How can a small helical protein grip a surface where acidic side chains lie among oily ones? Nonpolar groups gain from burial, while charged and polar groups need partners to replace the water they lose. That is the problem posed by this site on a transcriptional repressor from Eubacteriales.

Target sequence: MEDFEMLLKEKGYRLTEQRQIILNVMLESMGEHLSIKEIWEIARKKDSTLGISTVYRTLKIMAEIGIVTDFDKKDELNKYELNTDEKNFIHPHLICMRCGKIIGIQENLLIGNPKVKIYNKYNFKIEDIRIKCYGFCEKCDEESIKNVK

Starting minibinder, 69 residues: NLYSRFRFLLRVYRILRSMKRNGGKVTRKALERFRRAVERFRAPFRKSEEDGNGEIRRRLREMLAFVDQ

Modelled complex:
């Protein structure tokens, strides 16, 4: 059995009251992708002294011990969610080009095993695959295209 | 993917247990969100499911019992 508190102690961290508040925000929002600002806005309702830098530092700690996932910083998404622990799952994300909404796909949309095929053909060992799909969410698509086919 | 969703629930359950055991405060909202997730997952495991999923069903009952404490 993996003990969350033990993992914190081994890394030299402590679960302070403010860090507990932030963790509860993540638990209350499981399945959602939240920015640091969004997490802070919710957390400060419970403790008005809680600073946004505390949220950032806490999320870094939680990511280090594997509790949360920090989505691709290169595209300035800066979203966090509870870690699904699906190491062999390719994590497709749908990004709305109009409103910026991010939808994480929990379905296995891939057929076959691209890691094996690529290794056999190119002698390249893939360690990580990330898929980003850009398009329009239902609301944004309805607003621009009202004609039903 | 059924096992992926079960593994996620088990991971969240272990976090919640650790928080309570070590004096951490888990909000009612967090527990209720977790309960709903477990119930949604459990719906496909009605009595018509194969007996081979007995361990999963037992773990799900354990999770719900924990939330009801």
């Amino acid at each position: 059995m993996e003990d969350f508190e033990m993992l914190l102690k081994e890394k030299g961290y402590r679960l302070t009251e403010q860090r507990q508040i932030i963790l509860n925000v993540m638990l209350e929002s499981m399945g959602e992708h939240l920015s640091i600002k969004e997490i802070w806005e919710i957390a400060r309702k419970k403790d008005s002294t809680l600073g946004i830098s505390t949220v950032y530092r806490t999320l870094k700690i939680m990511a280090e011990i594997g509790i949360v996932t920090d989505f691709d910083k290169k595209d300035e998404l800066n979203k966090y969610e509870l870690n699904t622990d699906e190491k062999n799952f390719i994590h497709p994300h749908l990004i709305c080009m109009r409103c910026g909404k991010i939808i994480g796909i929990q379905e296995n949309l891939l057929i076959g095993n691209p890691k094996v095929k690529i290794y056999n053909k190119y002698n390249f060992k893939i360690e990580d695959i990330r898929i980003k799909c850009y398009g329009f969410c239902e609301k944004c698509d309805e607003e621009s295209i009202k004609n039903v086919k | 993917n059924l096992y992926s969703r079960f593994r996620f629930l088990l991971r969240v359950y272990r976090i919640l247990r650790s928080m309570k055991r070590n004096g951490g405060k888990v909000t009612r909202k967090a527990l209720e969100r977790f309960r709903r997730a477990v119930e949604r997952f459990r719906a496909p495991f009605r009595k018509s499911e194969e007996d081979g999923n007995g361990e999963i069903r037992r773990r799900l009952r354990e999770m719900l019992a924990f939330v009801d404490q």

All structures here, and all verdicts on whether binding rises, falls or holds, are computed rather than measured. Each candidate makes one or more swaps in the binder, and is built on and compared with the current lead, initially the starting design.

## Candidate 1

Binder Phe34, in helix 2, rests against target Met30. What is the net effect of Phe34Tyr on binding?

Prediction: Essentially none, so the lead stays. Tyrosine keeps the Met30 contact, suggesting that the ring does the work and the hydroxyl is merely tolerated.

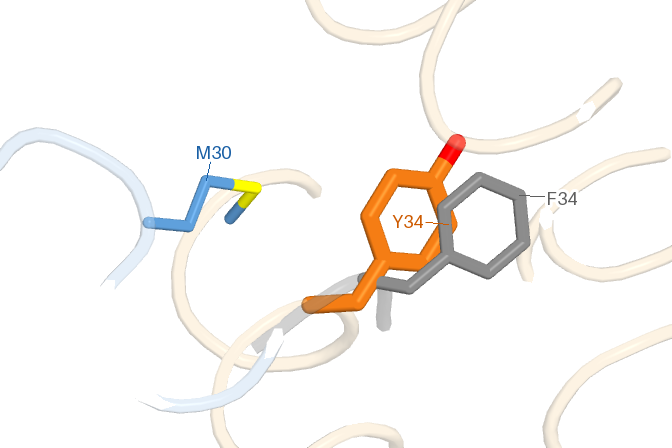
Phe34Tyr beside target Met30, with the old side chain gray, the new one orange and target residues blue. The close-ups each come from a single predicted structure, whose polar contacts are dashed; the text goes by what most predictions agree on, which may be fewer bonds.

## Candidate 2

Binder Met19 and Ala30 contact target Leu23 and Leu27, respectively. In the loop between them, Gly24 grazes target Gln20, and the Lys25 backbone hydrogen-bonds to target Gln20 and Asn24. How does Met19Gly/Gly24Ser/Lys25Glu/Ala30Leu affect affinity?

Prediction: Affinity falls sharply, and no reliable complex emerges. Glycine may strip away packing and loosen helix 1, while leucine may crowd the interface, but neither effect is isolated.

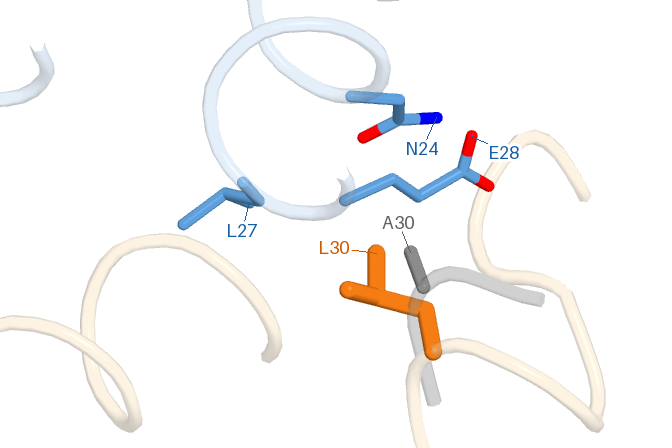
Ala30Leu with target Asn24, Leu27 and Glu28.

## Candidate 3

Binder Arg11 hydrogen-bonds to the target's Gly66 backbone and lies against its Asn83. Lys29 contacts target Glu28, Val26 skims target Asn24, and Arg5 has no steady partner. Is Arg5Lys/Arg11Glu/Val26Met/Lys29Arg an upgrade?

Prediction: No, a large downgrade, with no dependable docking. Among the four swaps, Arg11Glu is a plausible culprit, replacing a hydrogen-bond donor with a negative charge near target Asp85.

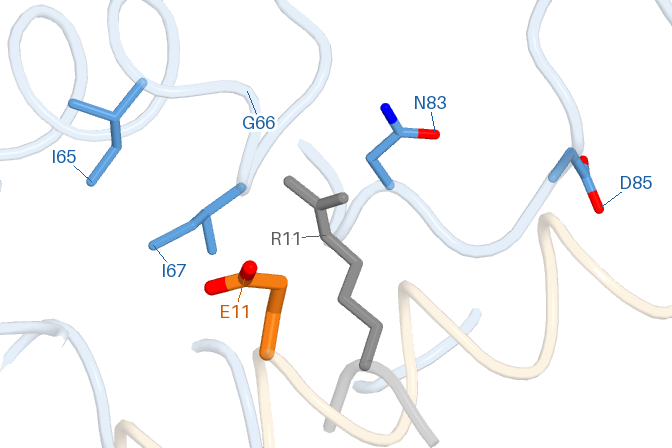
Arg11Glu with target Gly66, Asn83 and Asp85.

## Candidate 4

Binder Arg33, in helix 2, lies along target Glu28 and Met30, hydrogen-bonds to their backbones and forms a salt bridge with target Glu32. Keep, cut or indifferent on Arg33Phe?

Prediction: Cut; binding worsens greatly, and the binder's placement becomes uncertain. A phenyl ring offers neither hydrogen-bond donors nor positive charge, which probably explains the loss.

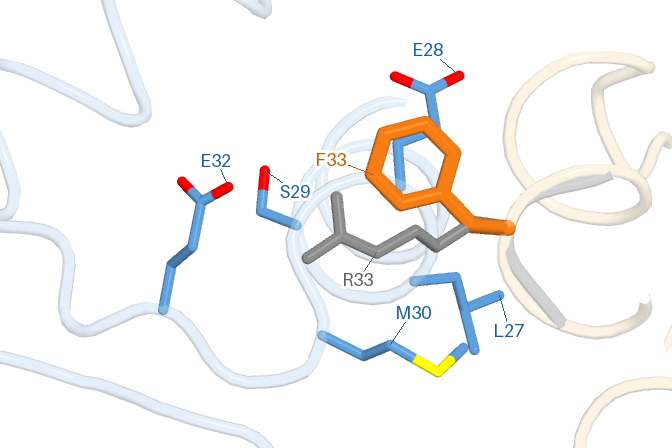
Arg33Phe overlaid on the lead's pose, with target Glu28, Met30 and Glu32.

## Candidate 5

Binder Arg11, Lys25 and Arg33 all hydrogen-bond to the target, and Ala30 meets target Leu27. Would Arg11Ala/Lys25Met/Ala30Lys/Arg33Tyr leave binding unaffected?

Prediction: No, binding drops steeply, without a trustworthy pose. Losing both arginines and putting a charge beside a leucine could each contribute.

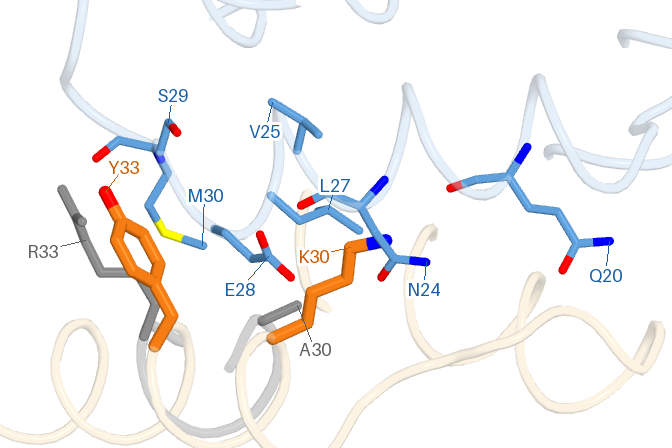
Arg33Tyr and Ala30Lys overlaid on the lead's pose, with target Leu27, Glu28 and Met30.

## Candidate 6

Binder Phe34 still sits against target Met30. What is the net effect of Phe34Glu?

Prediction: A large loss of binding, with no settled complex. Since tyrosine is tolerated here and glutamate is not, Met30 seems to favor a broad, uncharged neighbor over a carboxylate that is costly to bury.

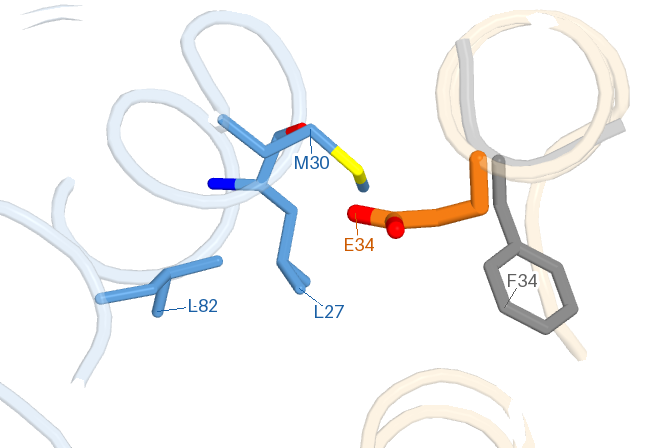
Phe34Glu overlaid on the lead's pose, with target Leu27, Met30 and Leu82.

## Candidate 7

Binder Phe8 nestles against target Met30, Leu82 and Thr84, while Thr27 hydrogen-bonds to target Asn24 and Glu28. Arg33 and Phe34 also contact Met30. How does Phe8Tyr/Thr27Gln/Arg33Ala/Phe34Tyr affect affinity?

Prediction: Affinity decreases greatly, and the docking is unreliable. Phe34Tyr is neutral alone, so suspicion falls on the other three, particularly the removal of Arg33's polar bonds.

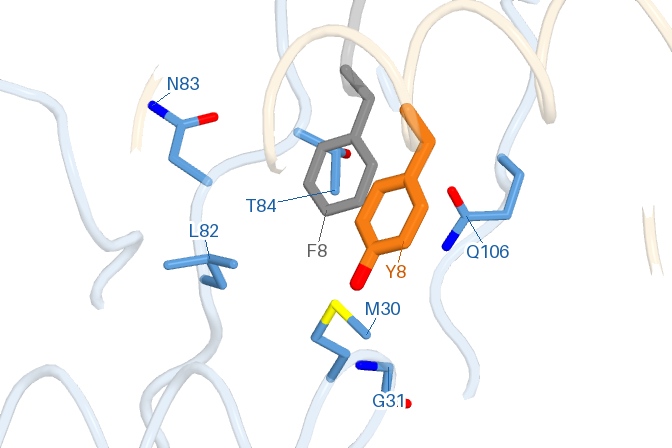
Phe8Tyr with target Met30, Leu82 and Thr84.

## Candidate 8

Binder Ser18 hydrogen-bonds to target Asp3 and touches target Phe4. Asn22, Gly24 and Lys29 meet target Glu5, Gln20 (lightly) and Glu28, respectively. Is Ser18Arg/Asn22Ser/Gly24Ile/Lys29Arg an upgrade?

Prediction: No, a downgrade. Ser22 takes over the bond to Asp3, and Ile24 reaches target Phe4, Leu15 and Gln20. However, the binder shifts, separating its Phe8 from target Leu82 and breaking its Lys25 backbone bond to Gln20. These losses may outweigh the gains.

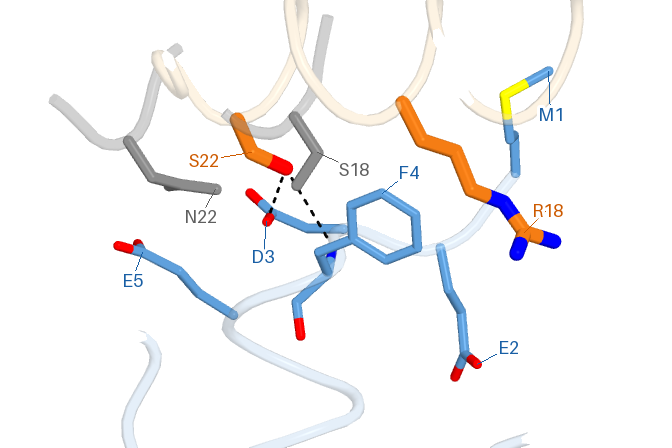
Ser18Arg and Asn22Ser with target Asp3, Phe4 and Glu5.

## Candidate 9

Binder Gly24, in the loop after helix 1, only brushes target Gln20. Keep, cut or indifferent on Gly24Ile alone?

Prediction: Keep; binding improves, and this becomes the current lead. Isoleucine presses against Gln20, probably filling vacant space, although the binder's Lys25 backbone bond to Gln20 disappears. Candidate 8's loss therefore seems to involve its other swaps.

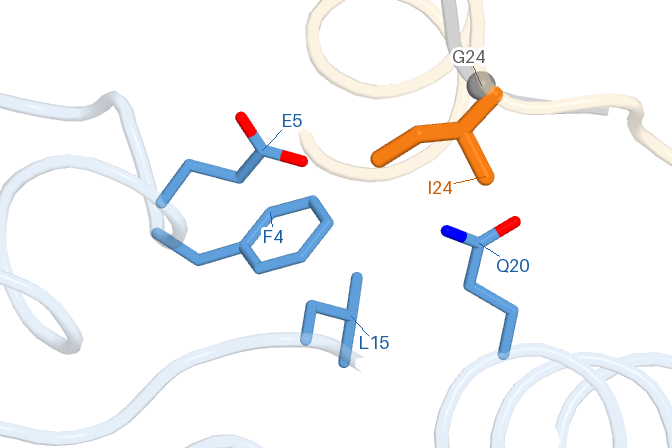
Gly24Ile, with the old binder overlaid on the new pose, near target Phe4, Leu15 and Gln20.

## Candidate 10

In the current lead, binder Arg11 bonds to the backbones of target Gly66, Asn83 and Asp85. Ile15 and Ser18 touch target Phe4, Ser18 bonds to target Asp3, and Arg33 pairs with target Glu32. Would Arg11Tyr/Ile15Asp/Ser18His/Arg33Tyr leave binding unaffected?

Prediction: No, it falls heavily, leaving no credible pose. Both arginine networks are removed and a nonpolar contact becomes charged, so there are several possible causes.

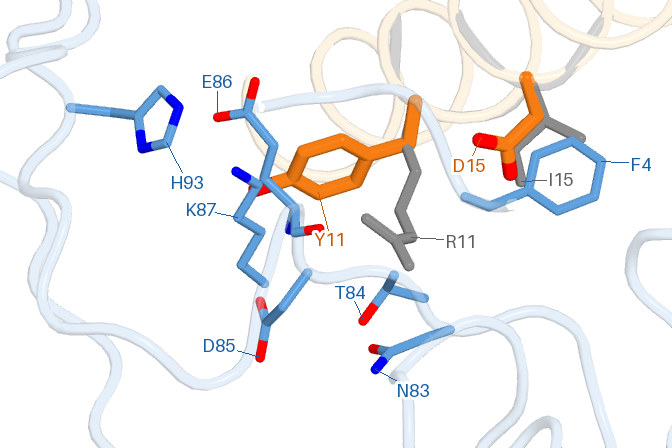
Arg11Tyr and Ile15Asp overlaid on the lead's pose, with target Phe4, Asn83 and Asp85.

## Candidate 11

Binder Met19, in helix 1, contacts target Phe4, Leu23 and Leu27. Phe6, Asp51 and Ile56 have no regular target partners. What is the net effect of Phe6Leu/Met19Ile/Asp51Glu/Ile56Glu?

Prediction: A large loss of binding. Ile19 keeps both leucines but misses Phe4, and the binder moves. Its Phe8 leaves target Met30 and Leu82 for Gln106, and its Arg11 trades the target's Gly66 backbone for that of Thr84. The branched Ile19 may fit poorly, or Ile56Glu may disturb the binder's own fold.

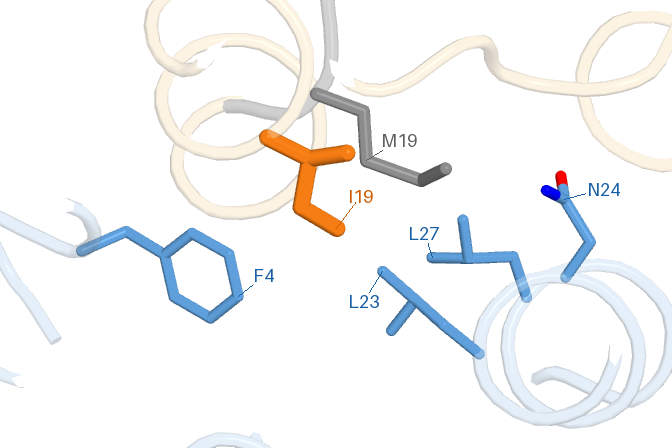
Met19Ile with target Phe4, Leu23 and Leu27.

## Candidate 12

Binder Ile15 touches target Phe4, and Arg33 bonds to target Met30 and Glu32. Loop residues Gly52 and Asn53 make no lasting target contact. How does Ile15Val/Arg33His/Gly52Ile/Asn53Trp affect affinity?

Prediction: Affinity drops sharply, with no convincing complex. Histidine, shorter and mostly neutral, probably cannot replace arginine, though the smaller valine or a strained loop could also matter.

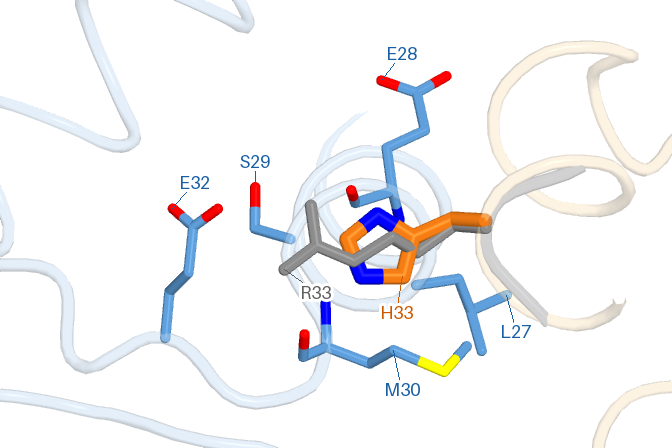
Arg33His overlaid on the lead's pose, with target Glu28, Met30 and Glu32.

## Candidate 13

Binder Leu16 contacts target Leu27, Ile24 contacts target Gln20, and the Lys25 backbone bonds to target Asn24. Phe66 has no steady target partner. Is Leu16Ile/Ile24Gln/Lys25Phe/Phe66Val an upgrade?

Prediction: Yes, and it becomes the current lead. Gln24 hydrogen-bonds to target Glu5 and lies against target Leu15 and Gln20. Phe25 covers target Gln20, Ile21 and Asn24, and its backbone regains the bond to Gln20. Meanwhile, binder Ile16 only grazes Leu27, and Met19 loses it. The better-fitting loop likely supplies the gain, but no single swap can be credited.

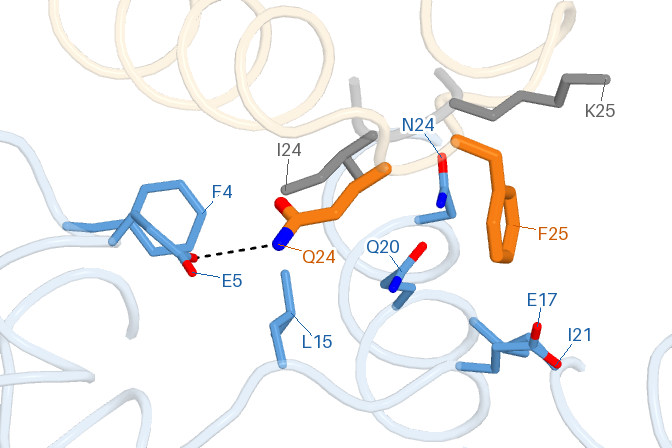
Ile24Gln and Lys25Phe with target Glu5, Leu15, Gln20, Ile21 and Asn24.

## Candidate 14

Binder Arg11 and Arg33 now form salt bridges with target Asp85 and Glu32, respectively, besides their bonds to the target backbone. Asn1 and Arg21 lack steady partners. Keep, cut or indifferent on Asn1Ile/Arg11Ala/Arg21Asn/Arg33Gly?

Prediction: Cut; binding worsens. Ala11 and Gly33 scarcely reach the target, and binder Phe8 loses target Leu82, though Ser4 gains target Phe89. The missing arginine bonds probably hurt. That the complex still forms may reflect support from the revised loop.

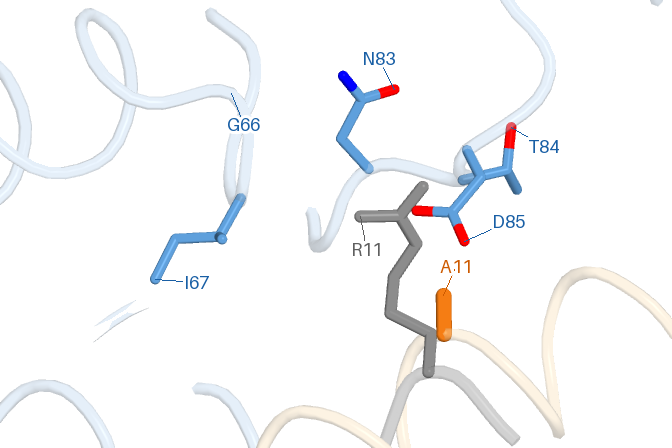
Arg11Ala with target Gly66, Asn83 and Asp85.

## Candidate 15

Binder Ser4 and Lys29 lie against target Glu86 and Glu28, respectively. Val26 skims target Asn24 and Leu27, and Ala37 skims target Met30. Would Ser4Pro/Val26Ala/Lys29Phe/Ala37Val leave binding unaffected?

Prediction: No, it drops greatly. Pro4 meets target Phe89, Phe29 keeps Glu28, and Val37 settles on Met30. Yet binder Phe8 loses Met30, Gln24 loses its bond to target Glu5, and Phe25 its bond to target Gln20. The new packing apparently comes at the expense of more useful contacts.

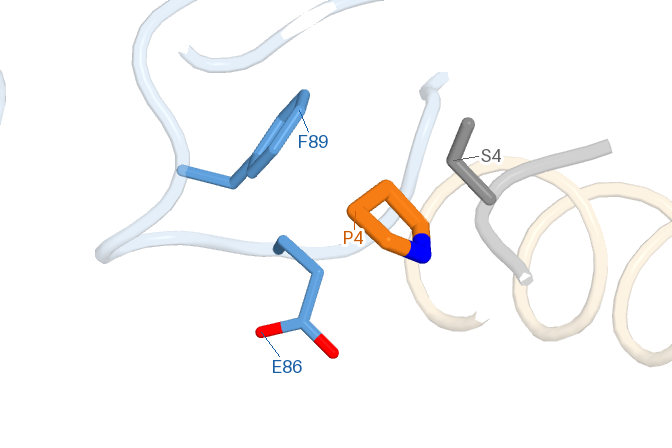
Ser4Pro with target Glu86 and Phe89.

## Candidate 16

Binder Arg7 and Arg11 both pair with target Asp85, Ala30 meets target Leu27, and Arg17 has no consistent partner. What is the net effect of Arg7His/Arg11Glu/Arg17Asn/Ala30Gln?

Prediction: A large loss, with no reliable binding arrangement. Asp85 would lose both positive partners and face a carboxylate, a likely source of repulsion, though glutamine could also crowd Leu27.

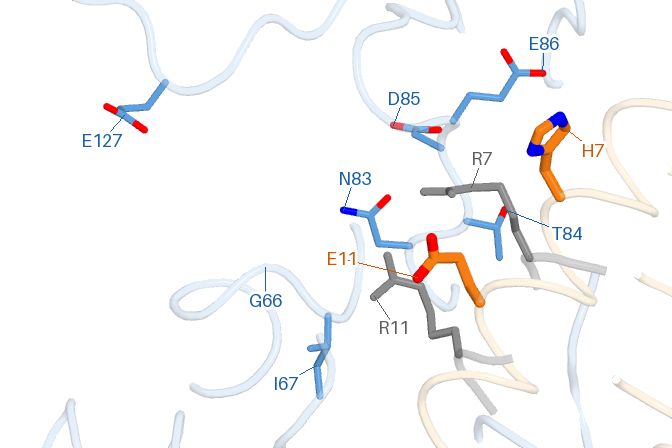
Arg11Glu and Arg7His with target Gly66, Asn83 and Asp85.

## Candidate 17

Binder Ile15, in helix 1, now sits against target Leu23 and Ile67. How does Ile15Lys affect affinity?

Prediction: Affinity plunges, and the docking becomes uncertain. The target is acidic overall, but this patch is oily, so lysine probably pays to bury a charge with no partner.

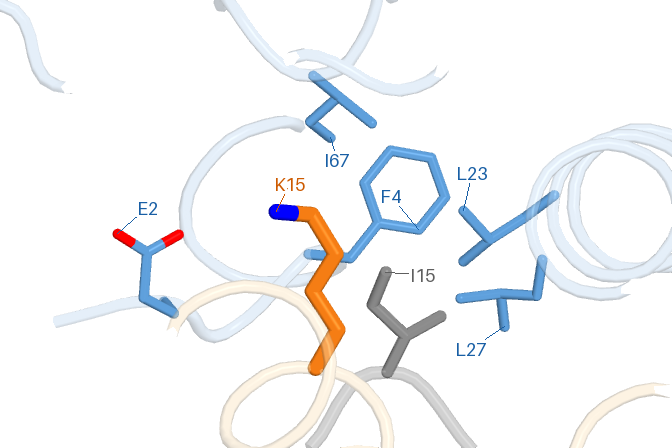
Ile15Lys with target Phe4, Leu23 and Ile67.

## Candidate 18

The same binder Ile15 contacts target Leu23 and Ile67. Is the uncharged swap Ile15Gln an upgrade?

Prediction: No, a large downgrade. The complex forms, but glutamine loses Ile67 and only grazes Leu23 and the target's first four residues. Taken with the lysine result, this suggests that the patch needs nonpolar packing, and that avoiding charge is not enough.

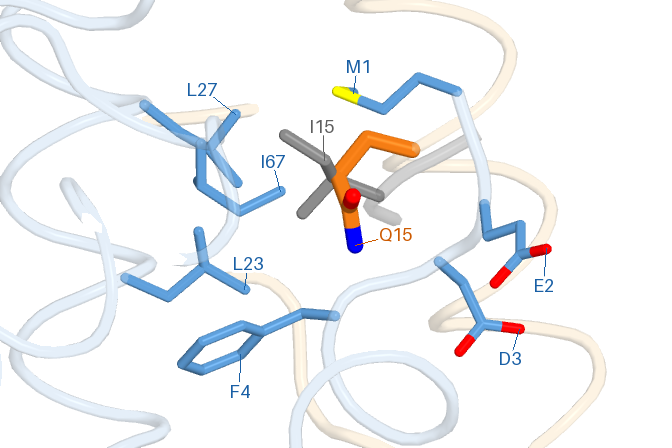
Ile15Gln with target Phe4, Leu23 and Ile67.

## Candidate 19

Binder Arg7 and Arg11 pair with target Asp85, and Arg11 also bonds to the target's Gly66 and Asn83 backbones. Phe25 covers target Gln20, Ile21 and Asn24, while Arg21 has no steady partner. Keep, cut or indifferent on Arg7Gln/Arg11Lys/Arg21Ile/Phe25Tyr?

Prediction: Cut; binding worsens. Lys11 retains Gly66 and Asp85 but loses Asn83, and Gln7 finds no lasting contact. Tyr25 keeps only its backbone bond to Asn24. Even conservative swaps appear to thin the interface, though their separate costs are unknown.

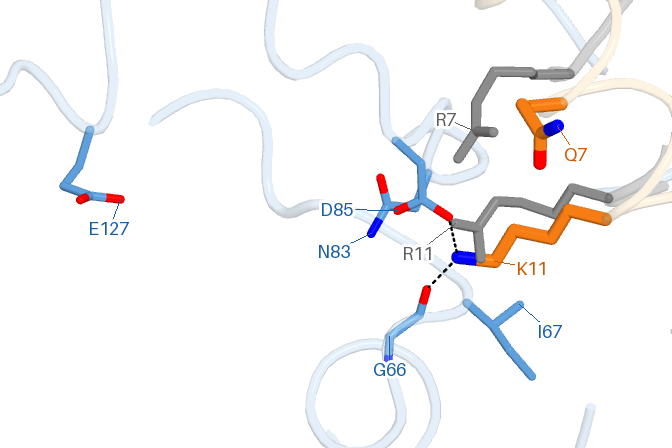
Arg11Lys and Arg7Gln with target Gly66, Asn83 and Asp85.

## What the target wants

The best design is candidate 13, which differs from the start by Leu16Ile/Gly24Gln/Lys25Phe/Phe66Val. It is predicted to bind far better than the start, with a confidently modelled interface.

Final sequence: NLYSRFRFLLRVYRIIRSMKRNGQFVTRKALERFRRAVERFRAPFRKSEEDGNGEIRRRLREMLAVVDQ

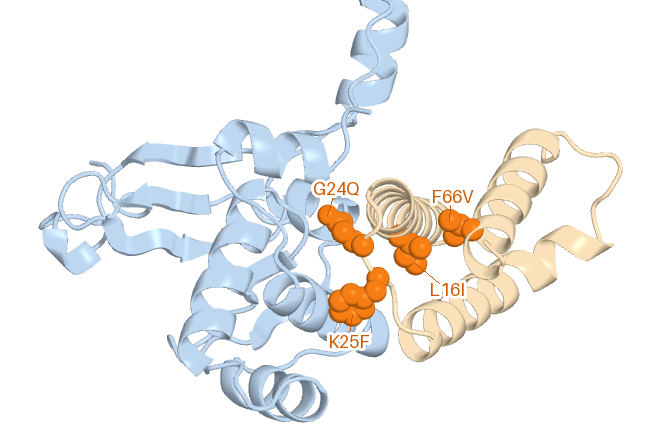
The final complex, with the target pale blue, the binder pale orange and side chains that differ from the start as orange spheres.

The predictions favor a nonpolar center. Binder Ile15 fits target Leu23 and Ile67, and an aromatic ring at binder position 34 suits target Met30, with both positions supported by single swaps. Binder Phe8, Met19 and the small Ala30 extend this packing, although they are only varied in combination.

Around that center, the predictions favor arginines that reach both carboxylates and backbone: binder Arg33 at target Glu28, Met30 and Glu32, and, less directly tested, Arg11 at target Gly66, Asn83 and Asp85, assisted by binder Arg7. In the binder's loop, they favor a side chain at position 24 that reaches target Gln20, with Gln24 and Phe25 together in the best version.

The swaps to avoid, by these predictions, put polar or charged groups at binder position 15, an acid at 34 or probably 11, or a ring in place of Arg33, or gain packing at the cost of established contacts.